Swapping side chains on a nanobody against ribosomal protein L7ae

The target was 50S ribosomal protein L7ae from a Clostridiaceae bacterium: MTAKHNKERPVEAEMTPKRVLSFIGLAAKAGKIVAGFDGVSMSIGQKTVKLVIIARDTSPGTAKKIESLCNNEHVPVYRFFEKDAIGDALGKSPKAIVAVTDDNFSKEIANKLDRLIRTMAE

The starting nanobody, numbered sequentially like the target: QVQLQESGGGLVQPGGSLRLSCAASGSIYSFSLRGWYRQAPGKQREPVAISYLVTPPSYAEPVKGRFTISRDNAQNKVYLQMNSLKPEDTAVYYCWLFDFEEQKISWGQGTQVTVSS

Here is the predicted structure of the unmutated complex.
């Protein structure tokens, strides 16, 4: 085994859930996050949402409702994190659903999530 | 639990085309990362194409320009359009997706593609 050259943990090895949640917190401080079922549902209908994250511990019925709304509006959806982790990142109570309302934050958050998921799938 | 159902494999002459299809159960997984792997006789399973949620798809070098991955999120399907097929594309093609609930990859059973004169 040649793992002795393993300084090759690529940049992606440093993408962690904590880093993504921290960046979501930054987006919230910038006023680019809506949280909670009612707020997110309304925002999707107003066509201001660029990305949605649904916590893994969200009920299947609630998750399905949000996914249906997002499908209709062509909004990408990630099912990731726990309610508590999302709430903590926002400095709030546990949140099942968050929406990103800014193109630039949405693209960066999506890129980070895709990288995180890819490393978990390897 | 996600279930994957593949179709579209078969026998085709060199230069021909095939379209593989993969249906996933459950609408809550319609936006997960999805893709295709293949395994040729005597070789290791290798990636073919990955469909990301936001970033552009990625392709293995041998198939770039010939294969196109696409998805239908409303029907929970992913497709692999394979054009200009060559004998070296002969393999079992596996659909996969990232299962958000299990935080793991789910695999289809595979569909045989044979490119032969």
């Amino acid at each position: 085994m040649t793992a002795k050259h393993n300084k090759e943990r690529p940049v992606e090895a440093e993408m962690t859930p904590k880093r993504v949640l921290s960046f979501i917190g930054l987006a919230a401080k910038a006023g680019k996050i809506v949280a909670g079922f009612d707020g997110v549902s309304m925002s999707i209908g107003q066509k201001t949402v660029k990305l949605v994250i649904i916590a893994r511990d969200t009920s299947p019925g609630t998750a399905k409702k949000i996914e249906s709304l997002c499908n209709n509006e062509h909004v990408p959806v990630y099912r990731f994190f726990e309610k508590d982790a999302i709430g903590d990142a926002l400095g709030k109570s546990p949140k099942a659903i968050v929406a990103v309302t800014d193109d630039n934050f949405s693209k960066e958050i999506a890129n980070k999530l895709d990288r995180l998921i890819r490393t978990m799938a390897e | 639990q996600v279930q994957l159902q593949e179709s579209g494999g078969g026998l085709v002459q060199p230069g021909g085309s095939l379209r593989l299809s993969c249906a996933a159960s459950g609408s809550i997984y319609s936006f997960s990362l999805r893709g295709w792997y293949r395994q040729a006789p005597g070789k290791q399973r290798e990636p073919v194409a990955i469909s990301y949620l936001v970033t552009p798809p990625s392709y293995a070098e041998p198939v770039k320009g010939r294969f196109t991955i696409s998805r239908d999120n409303a029907q929970n399907k992913v497709y692999l359009q394979m054009n200009s097929l060559k004998p070296e594309d002969t393999a079992v093609y596996y659909c996969w997706l990232f299962d958000f609930e299990e935080q793991k990859i789910s695999w289809g059973q595979g569909t045989q593609v044979t490119v032969s004169s």

All structures and binding effects described here were computed, not measured.

Swapped into the starting design, L33E+T55F was predicted to impair binding severely. No reliable complex emerged. In the nanobody's first binding loop, CDR1, L33 had rested against the target's D114 and I117, while T55, in CDR2, only grazed N111 and D114. A glutamate beside that aspartate may have brought like charges together, though the bulky phenylalanine could also have interfered.

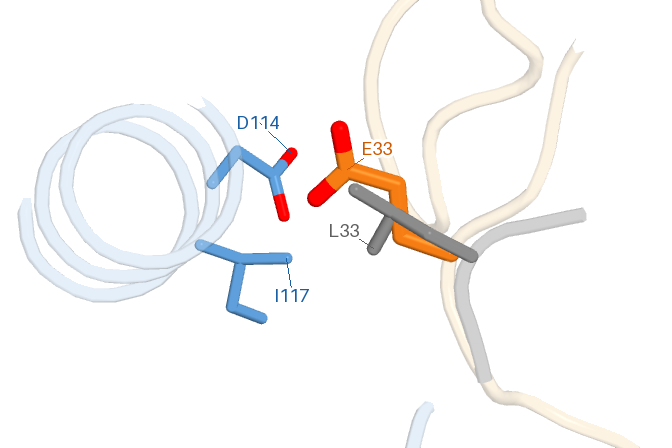
L33E near the target's D114 and I117, with the old side chain gray, the new one orange and target residues blue, as in all close-ups. In every panel, a dashed line is a polar contact in that particular model; the text follows the consensus of the predictions, so the two can differ.

The next mutant was F31L+F98I, and predicted binding dropped sharply, again without a dependable pose. The binder's F31 had covered the target's N71, P76 and V77, and F98, in CDR3, had met I117 and M120. Both replacements were still hydrophobic, so size or shape probably mattered.

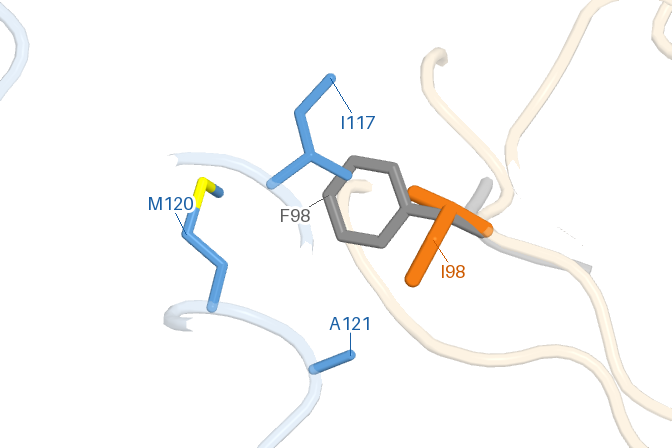
F98I beside the target's I117, M120 and A121.

I28M+F98N yielded a far looser binder in the prediction, one that could not be placed with confidence. I28 in CDR1 had merely brushed the target's E67. The likelier cause was trading the F98 ring for a small polar amide, a poor match for the target's greasy I117 and M120.

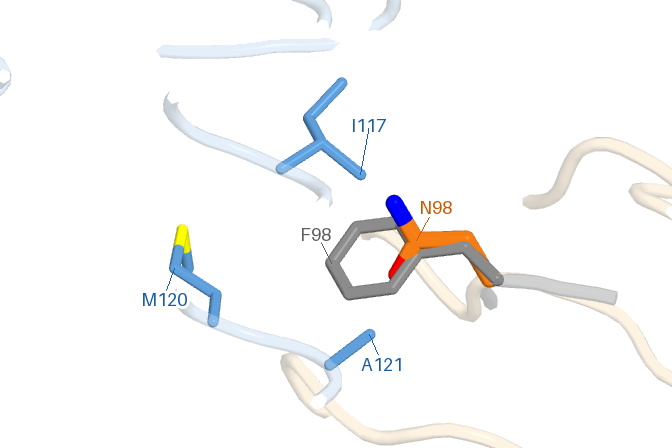
F98N laid onto the earlier pose, with the target's I117, M120 and A121.

With F31I+L53N in place, the target was expected to be held more weakly. Of the three target residues F31 had reached, isoleucine kept only V77. In CDR2, L53 had leaned on the target's Y78, whereas asparagine just skimmed that area. Either loss of nonpolar contact could have contributed.

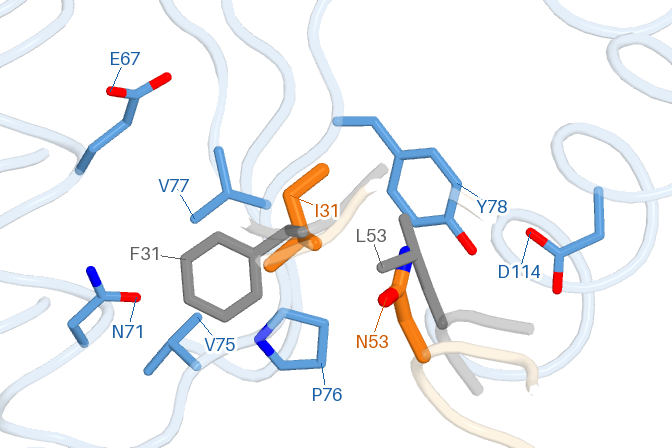
F31I+L53N among target residues including N71, P76, V77 and Y78.

The L33I+Q103F change boosted predicted binding, and this mutant became the working design. I33 kept the target's D114 and I117 as neighbors, and T55 gained a hydrogen bond to D114. In CDR3, F103 met the same target residues as the glutamine had: R56, F80 and M120. A ring plausibly suited them better, since it can lie against arginine's flat tip as well as aromatic and methionine side chains.

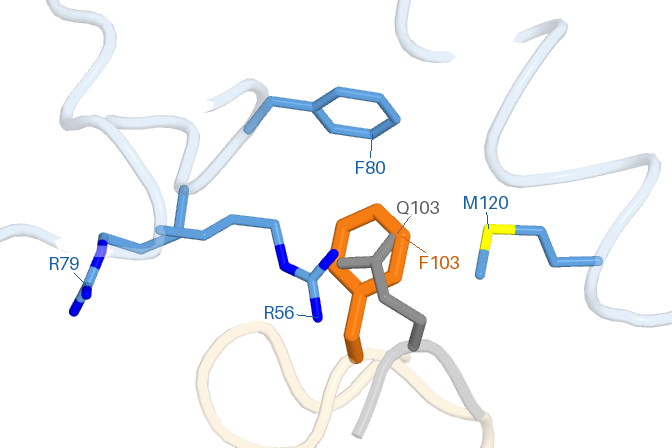
Q103F with the target's R56, R79, F80 and M120.

With V54Q+T55R, computed binding held about steady, and the working design stayed. The CDR2 valine had touched the target's P76, K107 and A110, while glutamine moved toward H74 and V75, hydrogen bonding to N71 and H74. R55 formed a salt bridge with the target's D114 and a hydrogen bond to Y78. Lost contacts at the binder's I33, I50 and L53 may have offset these gains.

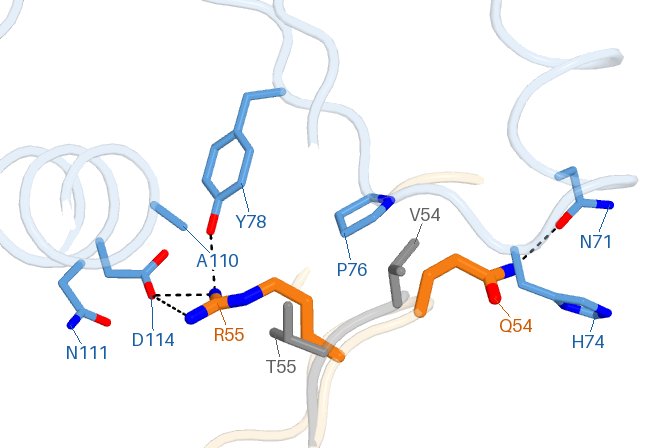
V54Q+T55R near the target's N71, H74, Y78 and D114, with the old binder laid onto the new pose.

Y29S+V54Q produced a much weaker predicted binder. Neither residue at CDR1 position 29 touched the target consistently. Q54 kept the target's P76 and A110, dropped K107 and hydrogen bonded to S106, while the binder's S30 gained a bond to N71. These contacts did not explain so large a fall.

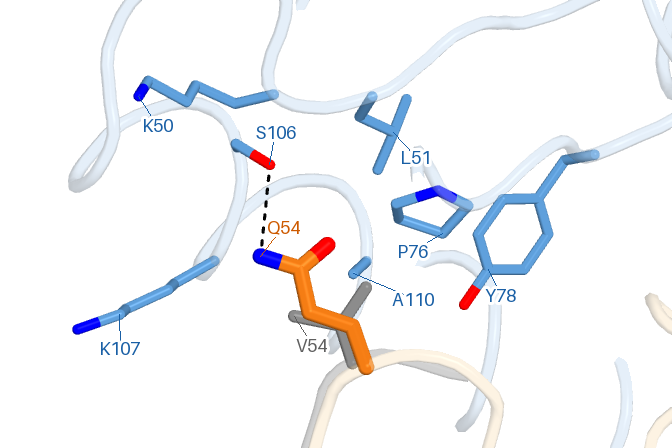
V54Q amid target residues including P76, S106, K107 and A110.

Once Y52I+F103Q was introduced, the modelled hold on the target was far weaker. In CDR2, Y52 had lain against the target's D114 and hydrogen bonded to R118, a bond isoleucine cannot make. The restored Q103 kept the target's R56 but lost F80 and M120. Both rings looked useful, though their contributions could not be separated.

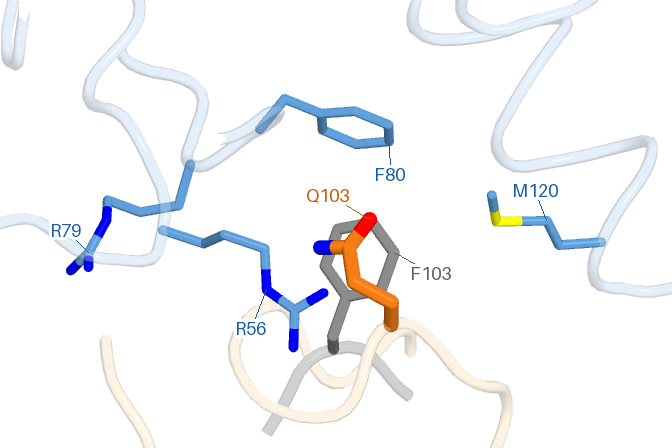
F103Q beside the target's R56, R79, F80 and M120.

Added to the working design, S30I+T55R was predicted to strengthen binding, and both swaps were carried forward. In CDR1, isoleucine settled against the target's N71, which serine had hardly reached. Threonine's hydrogen bond to the target's D114 gave way to an arginine salt bridge, with hydrogen bonds to Y78 and N111. A long, positive side chain seemed to suit that acidic spot, although I30 may have shared the credit.

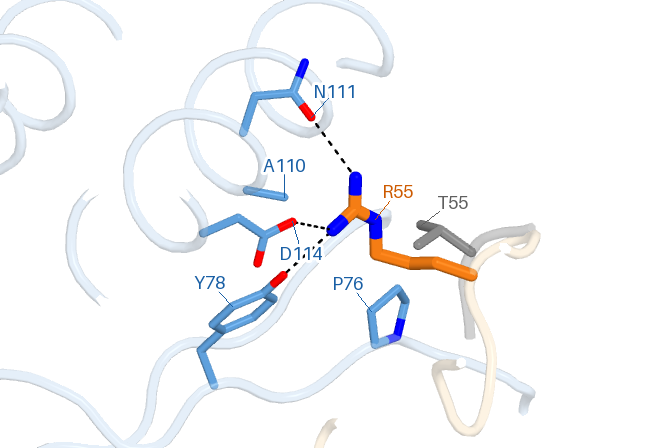
T55R near the target's Y78, N111 and D114, with the old binder laid onto the new pose.

Next came F31I+V54Q, and binding fell steeply in the model. F31 had by now spanned the target's E67, C70, N71 and V77, but isoleucine only grazed V77. Q54 kept the target's P76 while giving up valine's contacts with H74 and V75. Both loops lost contact with no evident compensation.

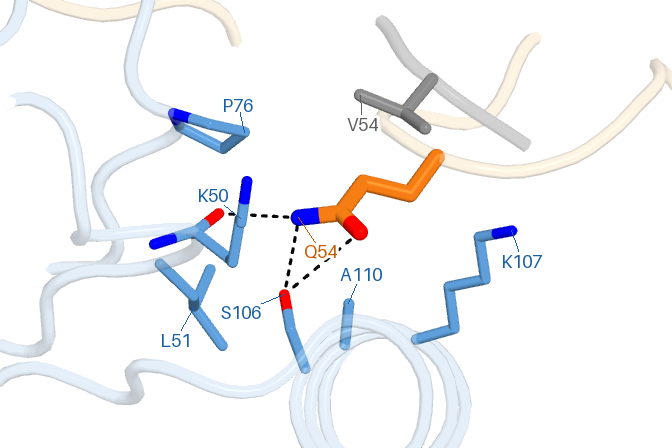
V54Q near the target's P76, K107 and A110, with the old binder laid onto the new pose.

L53F+K104R gave a far looser binder by prediction. Position 104, in CDR3, had no lasting target contact either way. L53 only brushed the target's N71 in this design, and phenylalanine reached P76 instead. Meanwhile the binder's Y52 lost a hydrogen bond to D114, and V54 and R55 each lost a contact, suggesting that the ring disturbed its loop.

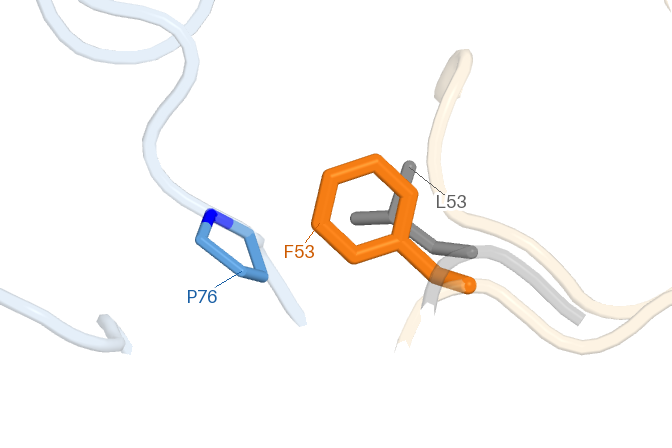
L53F beside the target's P76, with the old binder laid onto the new pose.

With F31I+I105S, the target was expected to be held more tightly, and this became the working design. Locally, both swaps shed contact: I31 scarcely reached the target's V77, and S105, in CDR3, only skimmed M120 and A121, where isoleucine had rested. But the pose shifted. The binder's Y29 left E67 and R79 for K64 and made a backbone hydrogen bond to N71, while I30 met E67. That reseating may explain the gain, since F31I had appeared in poorer mutants with other partners.

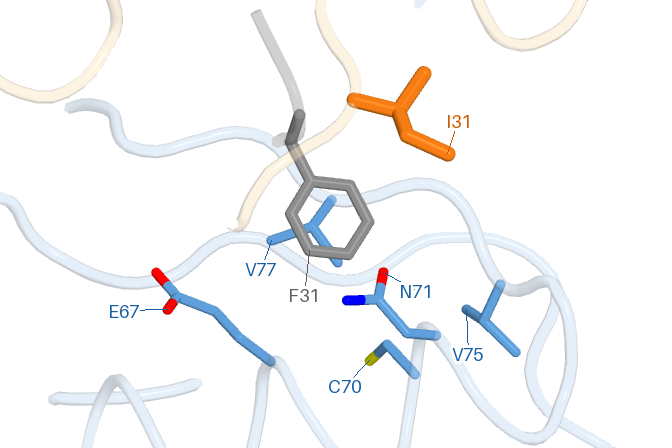
F31I with the target's E67, C70, N71, V75 and V77.

The V54Q+D99S change badly impaired predicted binding. Position 99, in CDR3, had no steady target contact before or after. Q54 traded the target's K107 and A110 for H74, and the binder's Y29 and I30 lost their newly gained contacts. R55 regained a salt bridge to D114, which had lapsed in the working design, but that was apparently too little.

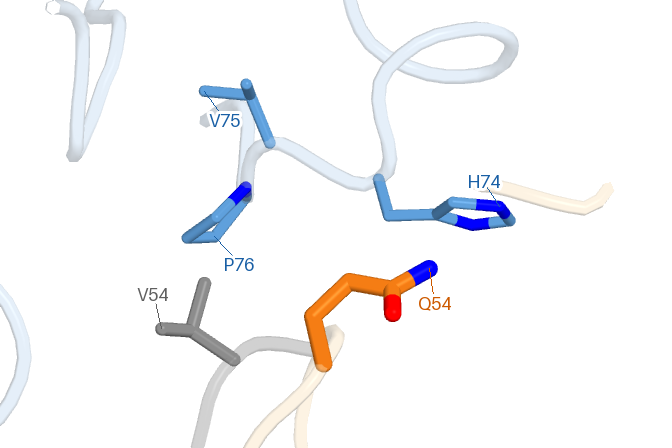
V54Q near the target's H74, V75 and P76, with the old binder laid onto the new pose.

For Y52R+V54Q, computed binding dropped a long way. R52 made a salt bridge with the target's D114 but lost tyrosine's hydrogen bond to R118, a charge it would tend to repel. Q54 hydrogen bonded to the target's N71 and H74, leaving K107 and A110, and the binder's Y29 slipped back to E67. New polar bonds did not guarantee a better fit.

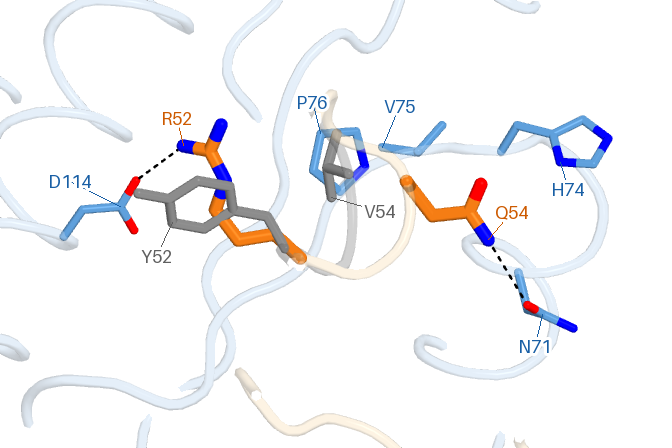
Y52R+V54Q near the target's N71, H74, P76 and D114, with the old binder laid onto the new pose.

Y52L+S105A made for a much looser modelled binder. A105 touched the target's A121, but the binder's Y29 and I30 lost contacts. L52 stayed against the target's D114 without bonding to R118. Every replacement of Y52 had lost that bond and fared badly, pointing to a role for the tyrosine hydroxyl, though none was tested alone.

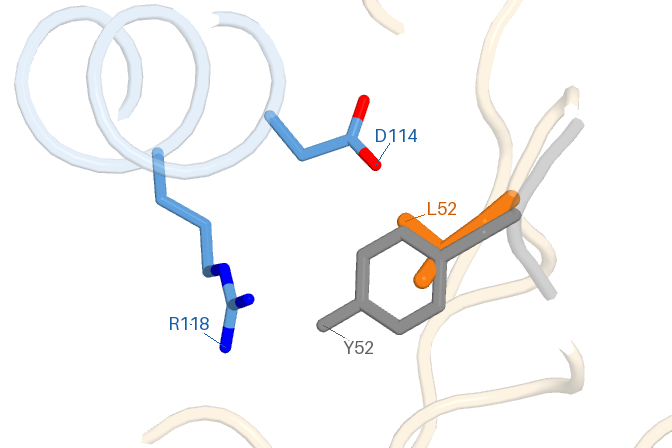
Y52L beside the target's D114 and R118.

Under L53N+V54N, the predicted grip on the target weakened. L53 had returned to the target's Y78 in the working design, and asparagine gave that up for a faint touch on P76. N54 hydrogen bonded to the backbone of the target's V75 but left K107 and A110. Two amides seemed a poor exchange for two nonpolar side chains.

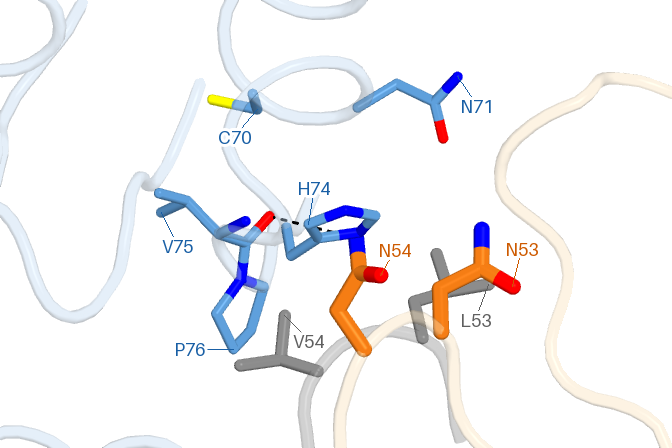
L53N+V54N near the target's H74, V75 and P76, with the old binder laid onto the new pose.

In the working design, R34M+L53F was predicted to impair binding. Position 34, in CDR1, made no consistent target contact with either side chain. F53 lay against the target's N71 and V77 instead of Y78, and the binder's Y29 lost K64 and its bond to N71. Hydrophobicity alone was apparently not enough at position 53.

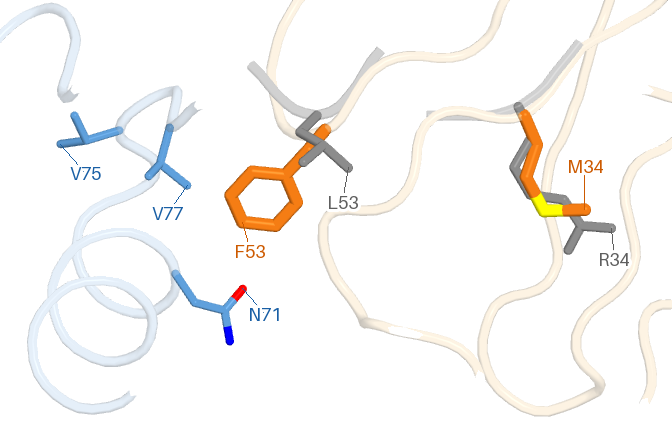
R34M+L53F with the target's N71, V75 and V77 drawn, and the old binder laid onto the new pose.

With F100L+F103P, predicted binding plunged and no trustworthy pose remained. In CDR3, F100 had bridged the target's Y78, R79 and I117, and F103 had covered R56, F80 and M120. Two broad rings were lost at once, and proline may also have bent the loop.

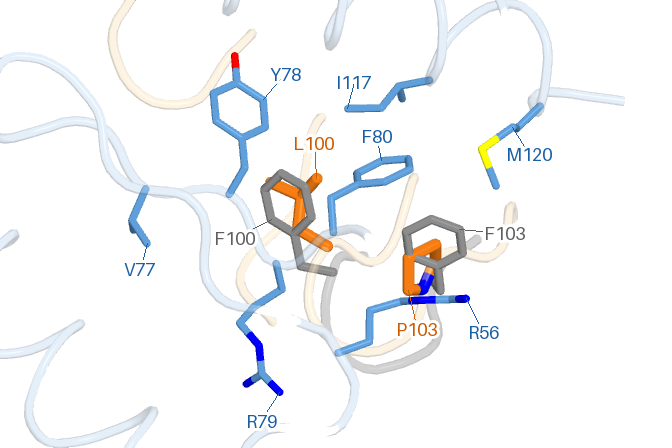
F100L+F103P among target residues including R56, Y78, F80, I117 and M120.

I33H+F98A yielded a far weaker predicted binder, also without a settled pose. I33 and F98 had both touched the target's I117, with I33 also meeting D114 and F98 meeting M120. A polar histidine and a tiny alanine probably left this hydrophobic patch poorly covered.

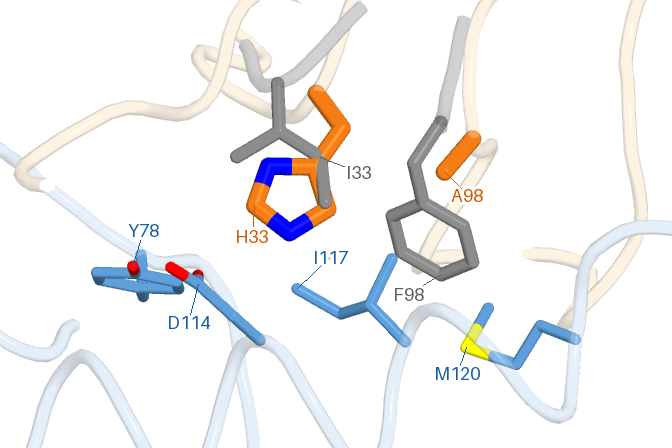
I33H+F98A with the target's Y78, D114, I117 and M120.

The best design overall carried S30I+F31I+L33I+T55R+Q103F+I105S. It was predicted to bind far better than the start, with a confidently modelled interface. Its sequence was: QVQLQESGGGLVQPGGSLRLSCAASGSIYIISIRGWYRQAPGKQREPVAISYLVRPPSYAEPVKGRFTISRDNAQNKVYLQMNSLKPEDTAVYYCWLFDFEEFKSSWGQGTQVTVSS

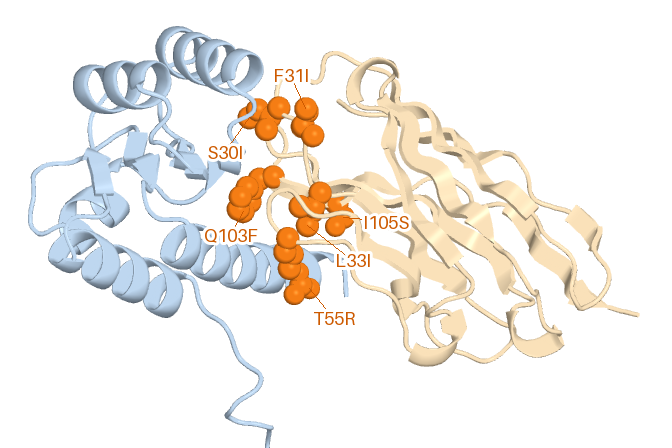
The final complex, with the target pale blue, the binder pale orange and side chains that differ from the start as orange spheres.

Because swaps came in pairs, the lessons for single positions were inferences. Above all, the predictions favored nonpolar cover for the target's helical I117 and M120 and the neighboring strand at Y78 to F80. Binder phenylalanines at 98, 100 and 103 supplied it, helped by I33 and W96. Along the target's D114 and R118, the predictions favored Y52, which offered both a ring and a hydroxyl. They also favored modest aliphatic side chains in CDR2, with L53 at the target's Y78 and V54 at P76, K107 and A110.

In CDR1, Y29 and I30 held the target's helix around K64, E67 and N71. The binder's framework residues Y37, P47 and W107 met the target's tail but were never varied. R55, I31 and S105 arrived in improved mutants yet made no firm final contacts, so their value probably depended on the pose.

The predictions argued against replacing the CDR3 rings or Y52, putting charged or polar residues at 33, and using asparagine or phenylalanine at 53. Amides at 54 never came with an improvement, even when they made new hydrogen bonds. Overall, the models favored close-fitting nonpolar side chains, backed by a few well-placed polar bonds.